Target, a helix-turn-helix domain protein from Rhodobacterales (possibly one domain of the full protein): MPDADDALLEAFAKILRKQRTAAGLSQEELAHRAGVSMRYVSLLESRRHQPSLATIHGLCQGLGLSMVELIGAVEAEFSERGQH

Starting design, a 94-residue minibinder: SLKFSREELEKIFRKILKELKKRVEEEYVEKVKKKSTAAAMDALMQLLGEVLDEAFESLGMSKEEQEIVVDILRENMEEVQEYVKSIVEAAKAQ

Structure prediction before any mutation:
């Protein structure tokens, strides 16, 4: 079974992809807005890397969301995965 | 059609990792020393994305070839993260 760190990264990756597609952005478009490479966004959406808080802030700016909105969605997704 | 074989793309990927290390050692030691290990790891993973893009442009790689290199990165992520961690640790020891 994945530990809590893996489940949290999976929730983050899912929510990041969901919010990006809801905003109509490609990975490249989000990366440009967030000041990172498209390669990096792809790694985050595959749950292969844990971003720093500064990186999360930049992604929020690119998505047009507050950090509270993004992290709140991640927390809800993570809590839902734990309700088994 | 592909300009590079899978084997050649794996060699290119390994050279990109060496370039990352070289660039950190030459230009980023002080920044790395000021960061927590976790923050330095994230910064270097972002830098790796930039080094990948520079290599893709300089070598004239097709989108298909670029995706293969990214797949090699994903397939080897544990090794890559250990390599990046070793770069961070070496920089902090200076």
């Amino acid at each position: 079974m994945p530990d809590a760190d893996d489940a949290l990264l999976e929730a983050f990756a899912k929510i990041l992809r969901k919010q990006r597609t809801a905003a109509g952005l490609s990975q490249e478009e989000l990366a440009h807005r967030a000041g990172v490479s498209m390669r990096y966004v792809s790694l985050l959406e595959s749950r292969r890397h844990q971003p720093s808080l500064a990186t999360i802030h930049g992604l929020c700016q690119g998505l047009g969301l507050s950090m509270v909105e993004l992290i709140g969605a991640v927390e809800a997704e993570f809590s839902e995965r734990g309700q088994h | 059609s592909l300009k590079f074989s899978r084997e050649e793309l794996e060699k290119i990927f390994r050279k990109i990792l060496k370039e990352l290390k070289k660039r950190v050692e030459e230009e980023y030691v002080e920044k790395v020393k000021k960061k927590s290990t976790a923050a330095a790891m994230d910064a270097l993973m972002q830098l790796l994305g930039e080094v990948l893009d520079e290599a893709f442009e300089s070598l004239g790689m097709s989108k298909e070839e670029q995706e293969i290199v990214v797949d090699i990165l994903r397939e080897n992520m544990e090794e890559v993260q250990e390599y990046v961690k070793s770069i961070v640790e070496a920089a902090k020891a200076q």

The site comprised target R39, Y40, S42, L43, S46 and T55 in helices, and V36, S37 and R48 through S52 in loops. The binder met it with its second and third helices. Every structure and every verdict on binding here came from computation, not from experiment.

Candidate 1 made L52->F, D53->Q, V70->H and R74->V in the starting design and was predicted to be harmless, ranking about level. Binder positions 52 and 53 lost touch with target R39, giving up a salt bridge. H70 took over R74's hydrogen bond to target S42 and packed against S42 and L43, while V74 leaned on target R48. Gains may have offset losses, and the starting design stayed the parent.

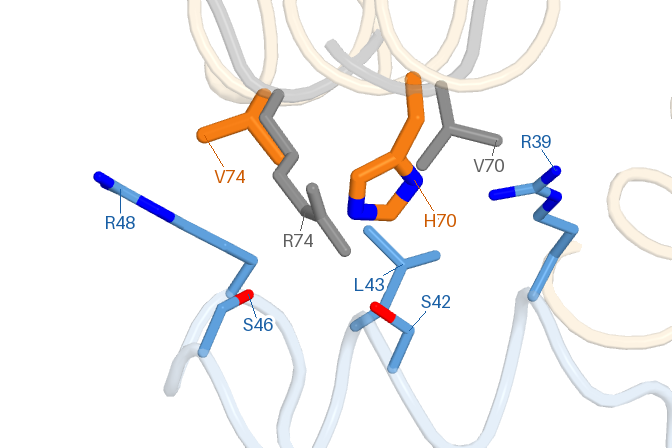
R74->V and V70->H near target R39, S42, L43, S46 and R48, with old side chains gray, new ones orange and target residues blue. Throughout, dashed lines are the polar contacts of just the one model drawn; only those that persist from model to model count as bonds in the text.

Candidate 2, M45->F, left the ranking essentially unchanged. The methionine, on binder helix 2, had rested against target H49. The phenylalanine variant could not be placed with confidence, so its tie was weak evidence that a ring fitted there, and it was not kept.

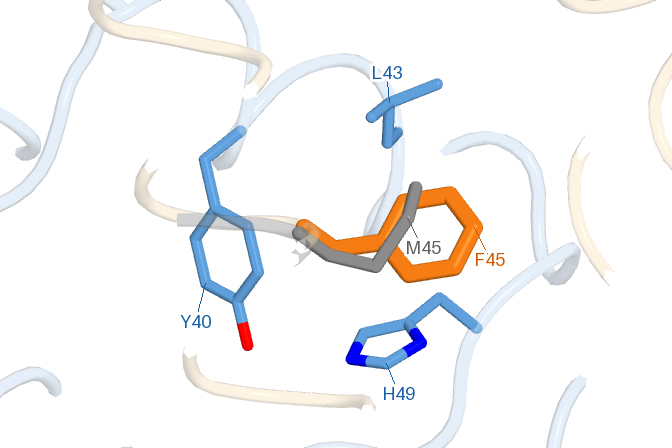
M45->F beside target Y40, L43 and H49.

Candidate 3 combined D42->L, G49->Y and D53->E and ranked worse. In the parent, binder D42 hydrogen-bonded to target Y40, H49, S52 and T55 and to the S52 backbone, while lying against H49, P51 and S52. Leucine cannot accept those bonds, a plausible cause, though no dependable pose emerged to separate it from the other substitutions.

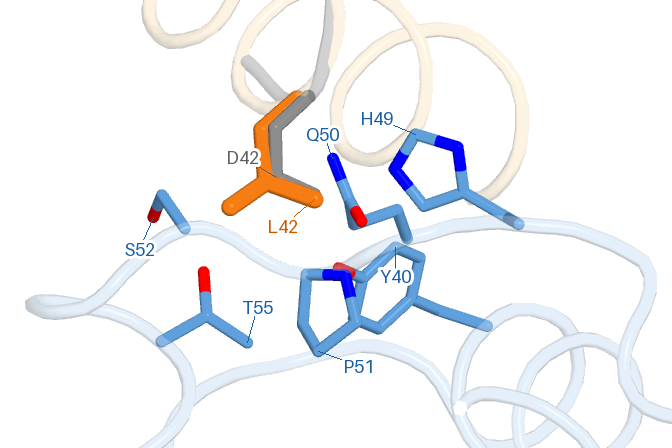
D42->L laid onto the parent's pose, among target Y40, H49, P51, S52 and T55.

Candidate 4, with E50->Q, V70->M and R74->L, was predicted to be helpful. On binder helix 3, V70 had only grazed target R39, whereas the longer M70 packed against R39 and L43. L74 exchanged the hydrogen bond to target S42 for packing on S46 and R48, and removed a positive charge near that arginine. Binder position 50 still just brushed target S37. Better nonpolar coverage was a likely explanation, though no substitution was isolated. This candidate became the parent.

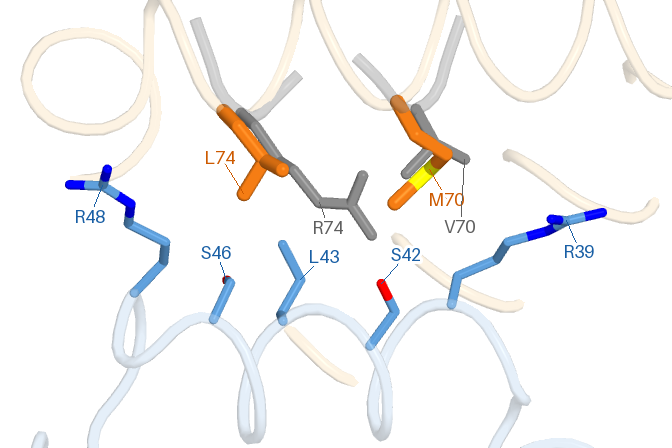
R74->L and V70->M near target R39, S42, L43, S46 and R48.

Candidate 5 carried D42->P, F56->Q, Q66->R and L74->M and ranked far worse, with no trustworthy pose. Proline removed the binder's D42 carboxylate and could have distorted helix 2. Binder F56 and Q66 had both contacted target R39, and an arginine at 66 might have repelled it.

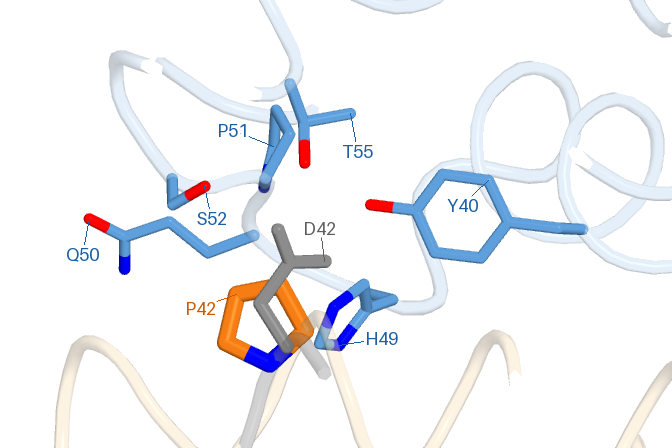
D42->P overlaid on the parent's pose, near target Y40, H49, S52 and T55.

Candidate 6, D42->G with D53->K and L74->I, was predicted to be very harmful. Its placement was uncertain, but glycine left no side chain for the D42 hydrogen bonds, and lysine reversed the charge that had paired with target R39. Either could have outweighed the modest change in shape at binder position 74.

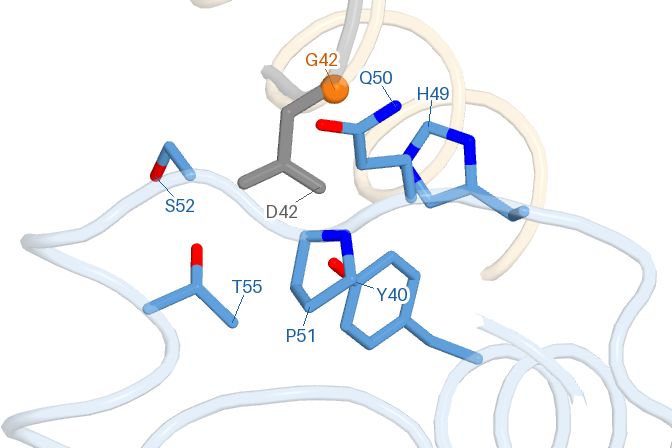
D42->G set on the parent's pose, with target Y40, H49, S52 and T55.

Candidate 7 introduced M45->Y, D53->E, F56->Y and Q81->K, and it ranked far below the parent. Binder M45 had lain against target Y40 and H49, D53 and F56 had engaged R39, and Q81 had hydrogen-bonded to the R48 backbone. Tyrosine may have crowded position 45, but without a reliable pose the cause stayed open.

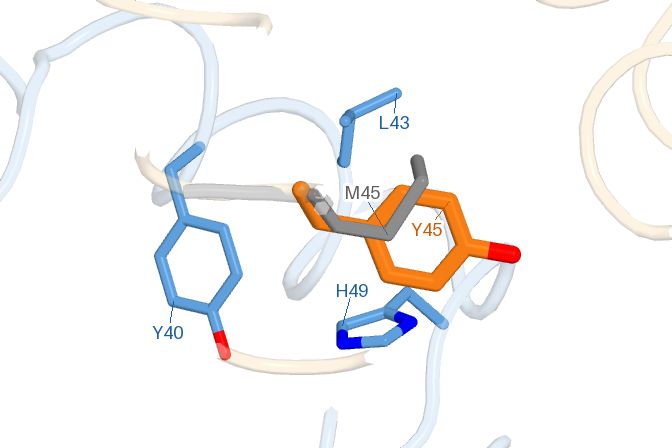
M45->Y laid onto the parent's pose, beside target Y40, L43 and H49.

Candidate 8 joined Q46->R, D53->E and M70->I, for a much worse ranking and no convincing pose. Binder Q46 had packed on target V36 and Y40 and hydrogen-bonded to T55, a spot that might not accommodate a long, charged arginine. Isoleucine also had less reach than M70 toward target R39 and L43, and glutamate lengthened the acid facing R39.

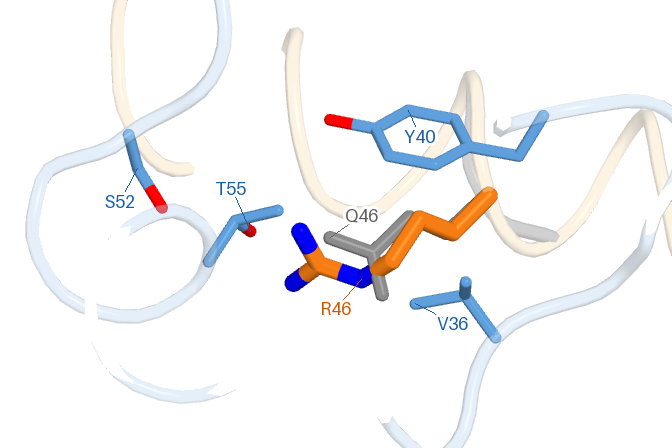
Q46->R overlaid on the parent's pose, near target V36, Y40, S52 and T55.

In candidate 9, M45->N, G49->L and F56->Q were together predicted to be strongly harmful. Polar amides replaced the binder's nonpolar contacts with target Y40, H49 and R39, which may have cost packing. Binder G49 had only skimmed target S37 and R39, and the uncertain pose left the leucine's role unknown.

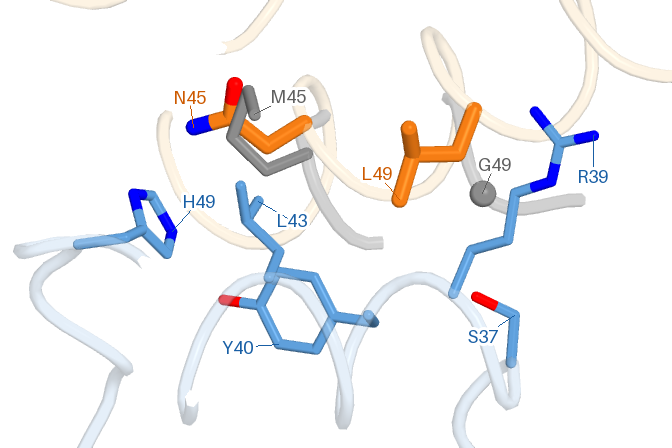
M45->N and G49->L near target S37, R39, Y40, L43 and H49.

Candidate 10 made A39->S, M41->Y, F56->H and L74->F and ranked about even. Binder S39, like the alanine, scarcely reached target S52, while Y41 firmed up a marginal contact with target H49. H56 kept the packing on target R39 and added a hydrogen bond. F74 added target L43 to its S46 and R48 contacts, but binder L73 lost L43. The extra contacts brought no net gain, and the parent stood.

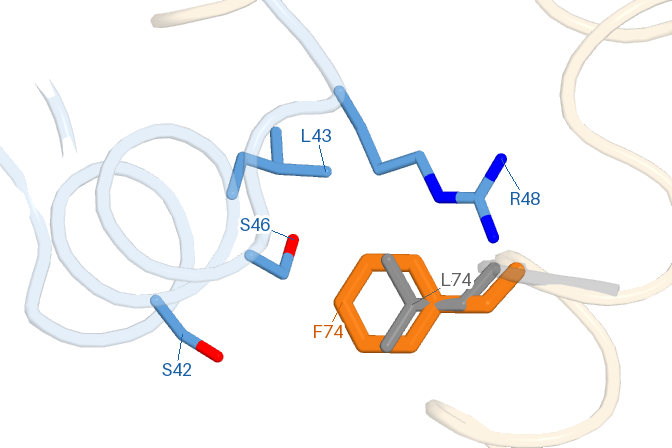
L74->F beside target S42, L43, S46 and R48.

Candidate 11, L74->Y alone, was predicted to be harmless. The tyrosine gave up leucine's packing on target S46 and R48, hydrogen-bonded to S42 and settled against L43, which binder L73 again ceased to touch. This looked like an even trade, and it was not carried forward.

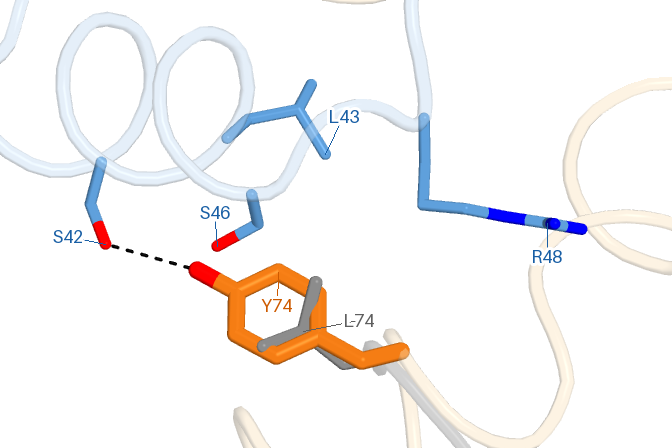
L74->Y beside target S42, L43, S46 and R48.

Candidate 12, comprising D42->E, Q46->V and M77->W, ranked far worse and could not be positioned reliably. Glutamate kept the charge at binder position 42, but its extra length may have misaligned the hydrogen bonds. Valine could not reproduce Q46's bond to target T55, and tryptophan added bulk where M77 had met target R48.

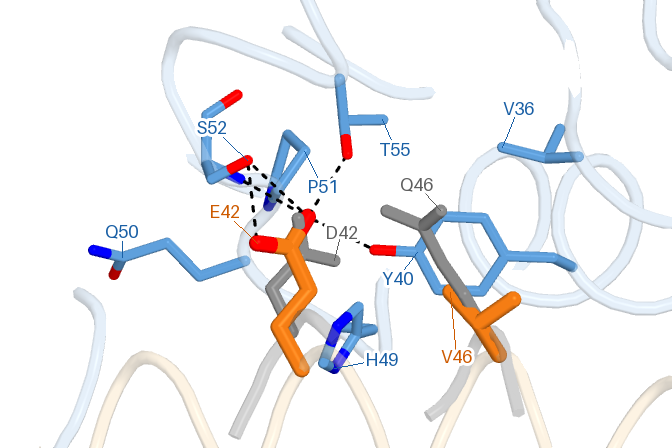
D42->E and Q46->V among target V36, Y40, H49, S52 and T55.

Candidate 13 tried D42->Y, G49->D and M77->Q and was predicted to be severely harmful, again without a credible pose. A large ring replaced the compact aspartate, and the binder's contact with target R48 became more polar. Every replacement of D42 had ranked worse, suggesting a strict requirement, although each had come with other substitutions.

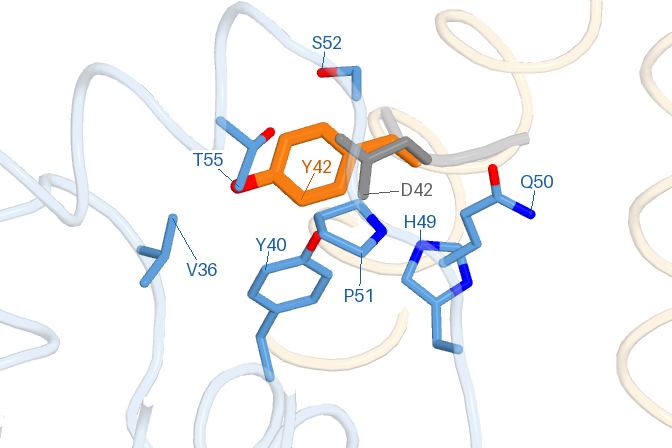
D42->Y placed on the parent's pose, near target Y40, H49, P51, S52 and T55.

Candidate 14, with A39->K, L52->V, D53->F and Q81->R, fell far in the ranking. In the parent, binder L52 packed on target R39 and D53 paired with its charge, so the substitutions shortened one partner and neutralized the other. New positive charges also arrived near target S52 and R48. No firm pose distinguished these effects, and candidate 1 had shown that losing the salt bridge was not always costly.

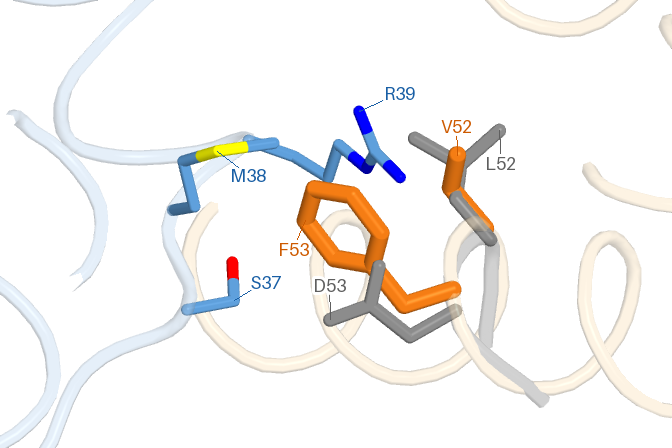
D53->F and L52->V laid onto the parent's pose, near target S37, M38 and R39.

Candidate 15, the single substitution Q66->D on binder helix 3, ranked worse. The glutamine's hydrogen bond to target R39 became a salt bridge, so the contacts did not explain the decline. A charge pair does not always repay the cost of shedding water, and aspartate also favors helices less than glutamine does.

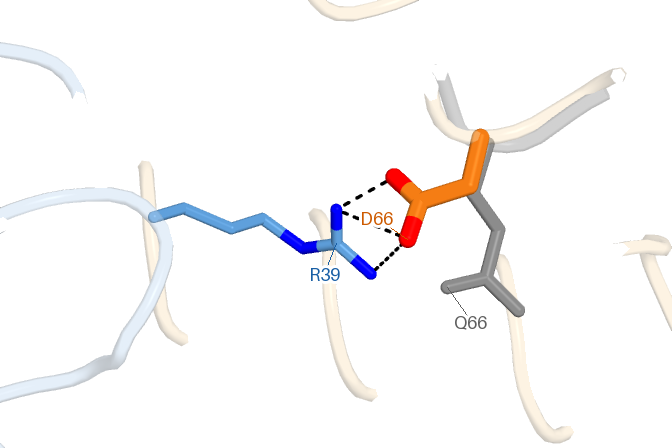
Q66->D beside target R39.

Candidate 16 brought together Y28->N, T37->P, Q46->D and L74->H and was predicted to be very harmful. Binder Y28 and T37 had no lasting target contact, but replacing them could have disturbed the fold. Aspartate was shorter than Q46, which had reached target V36, Y40 and T55, and histidine made the contact with target S46 and R48 more polar. The pose was too doubtful to assign a cause.

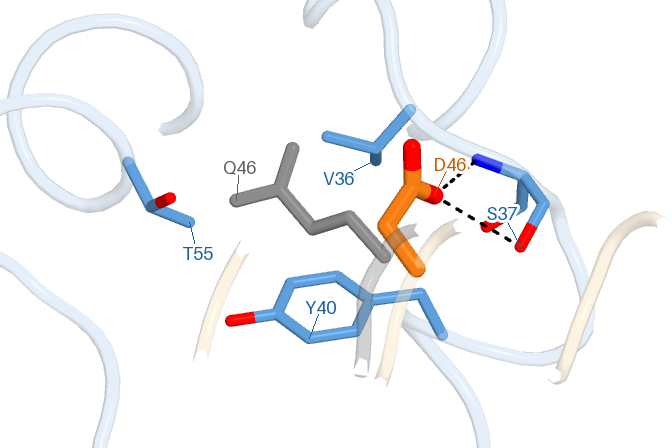
Q46->D near target V36, S37, Y40 and T55.

Candidate 17, G49->M on binder helix 2, ranked better. Where glycine had hardly met target S37 and R39, methionine packed against R39, Y40 and L43. Binder Q46 lost target V36 and L73 lost L43, yet the single substitution still came out ahead. A flexible, unbranched side chain probably filled empty space and may also have steadied the helix. Tyrosine, leucine and aspartate had appeared here only in combinations, so their own fit remained unknown. This candidate became the parent.

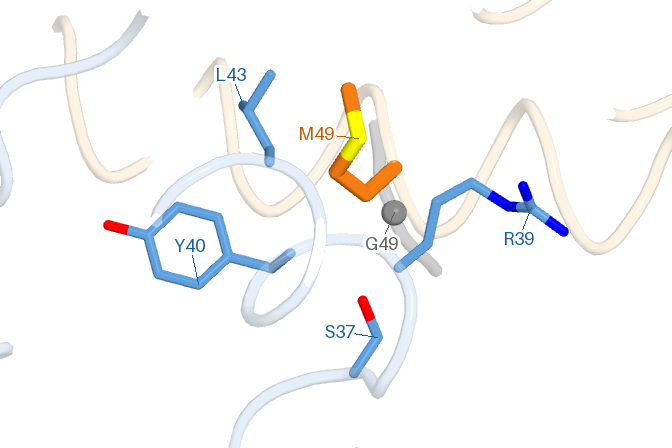
G49->M among target S37, R39, Y40 and L43.

Candidate 18, K21->R, was predicted to be harmless. Neither side chain on binder helix 1 held a contact with the target, and the charge was conserved, consistent with the unchanged ranking. The parent kept its lysine.

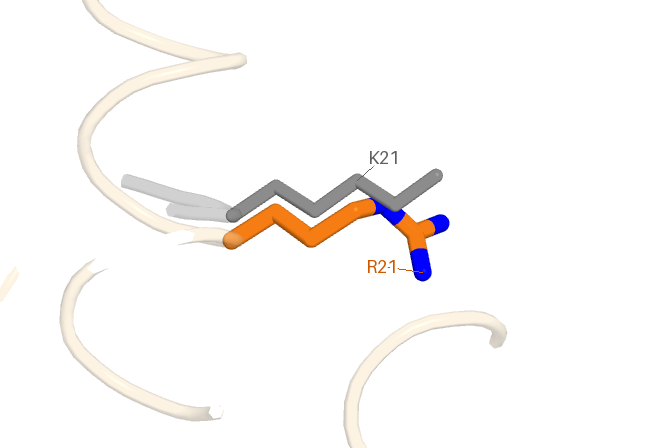
K21->R, with no target residue close enough to be drawn.

Candidate 19 combined E27->N, A43->M, Q66->D and L74->Y and was predicted to be helpful. Binder positions 27 and 43 had no persistent target contact before or after. D66 replaced a hydrogen bond with a salt bridge to target R39, and Y74 packed on target L43 and R48 in place of S46 and R48, while binder F56 lost R39. On the earlier parent, Q66->D alone had ranked worse and L74->Y level. The gain may therefore have depended on M49, on the combination or on the substitutions away from the interface, and the contacts did not settle which. All four were kept.

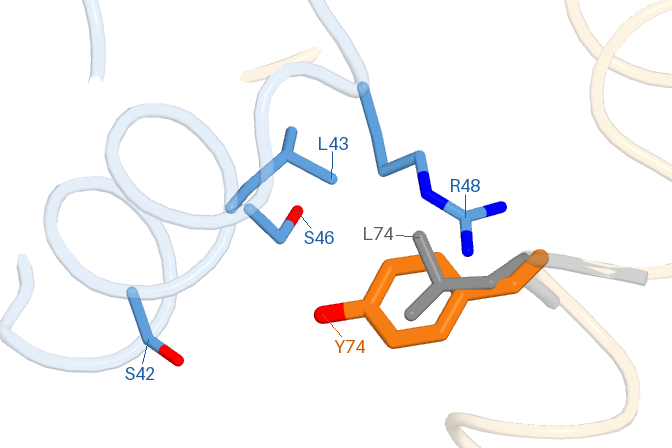
L74->Y with target S42, L43, S46 and R48.

Candidate 19 was the best design overall, ranking far better than the start, with a confidently predicted interface. It differed from the start by E27->N, A43->M, G49->M, E50->Q, Q66->D, V70->M and R74->Y.

Final design: SLKFSREELEKIFRKILKELKKRVEENYVEKVKKKSTAAAMDMLMQLLMQVLDEAFESLGMSKEEDEIVMDILYENMEEVQEYVKSIVEAAKAQ

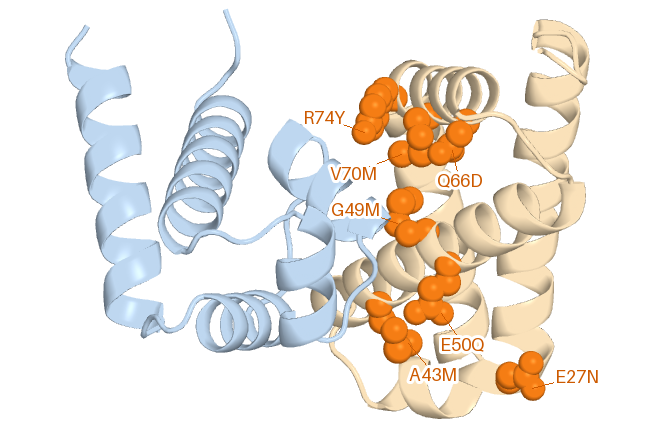
The final complex, with the target pale blue, the binder pale orange and side chains that differ from the start as orange spheres.

For this target, the predictions favored a short carboxylate at binder position 42, hydrogen-bonded to target Y40, H49, S52 and T55, supported by binder Q46 against Y40 and T55 and binder M45 against H49. They also favored nonpolar coverage of target R39, Y40, L43 and R48. Methionine at binder position 49 had the clearest evidence, with L52, M70, M77 and a leucine or aromatic ring at 74 completing that surface. Binder D53 and D66 paired with target R39 in the best design, but an acid at 66 was unfavorable when introduced alone, so a salt bridge was no guarantee of better predicted binding. The predictions disfavored candidates that replaced binder D42 or Q46, put proline in helix 2 or placed positive charge near the target's arginines, though each of those warnings rested on combined substitutions.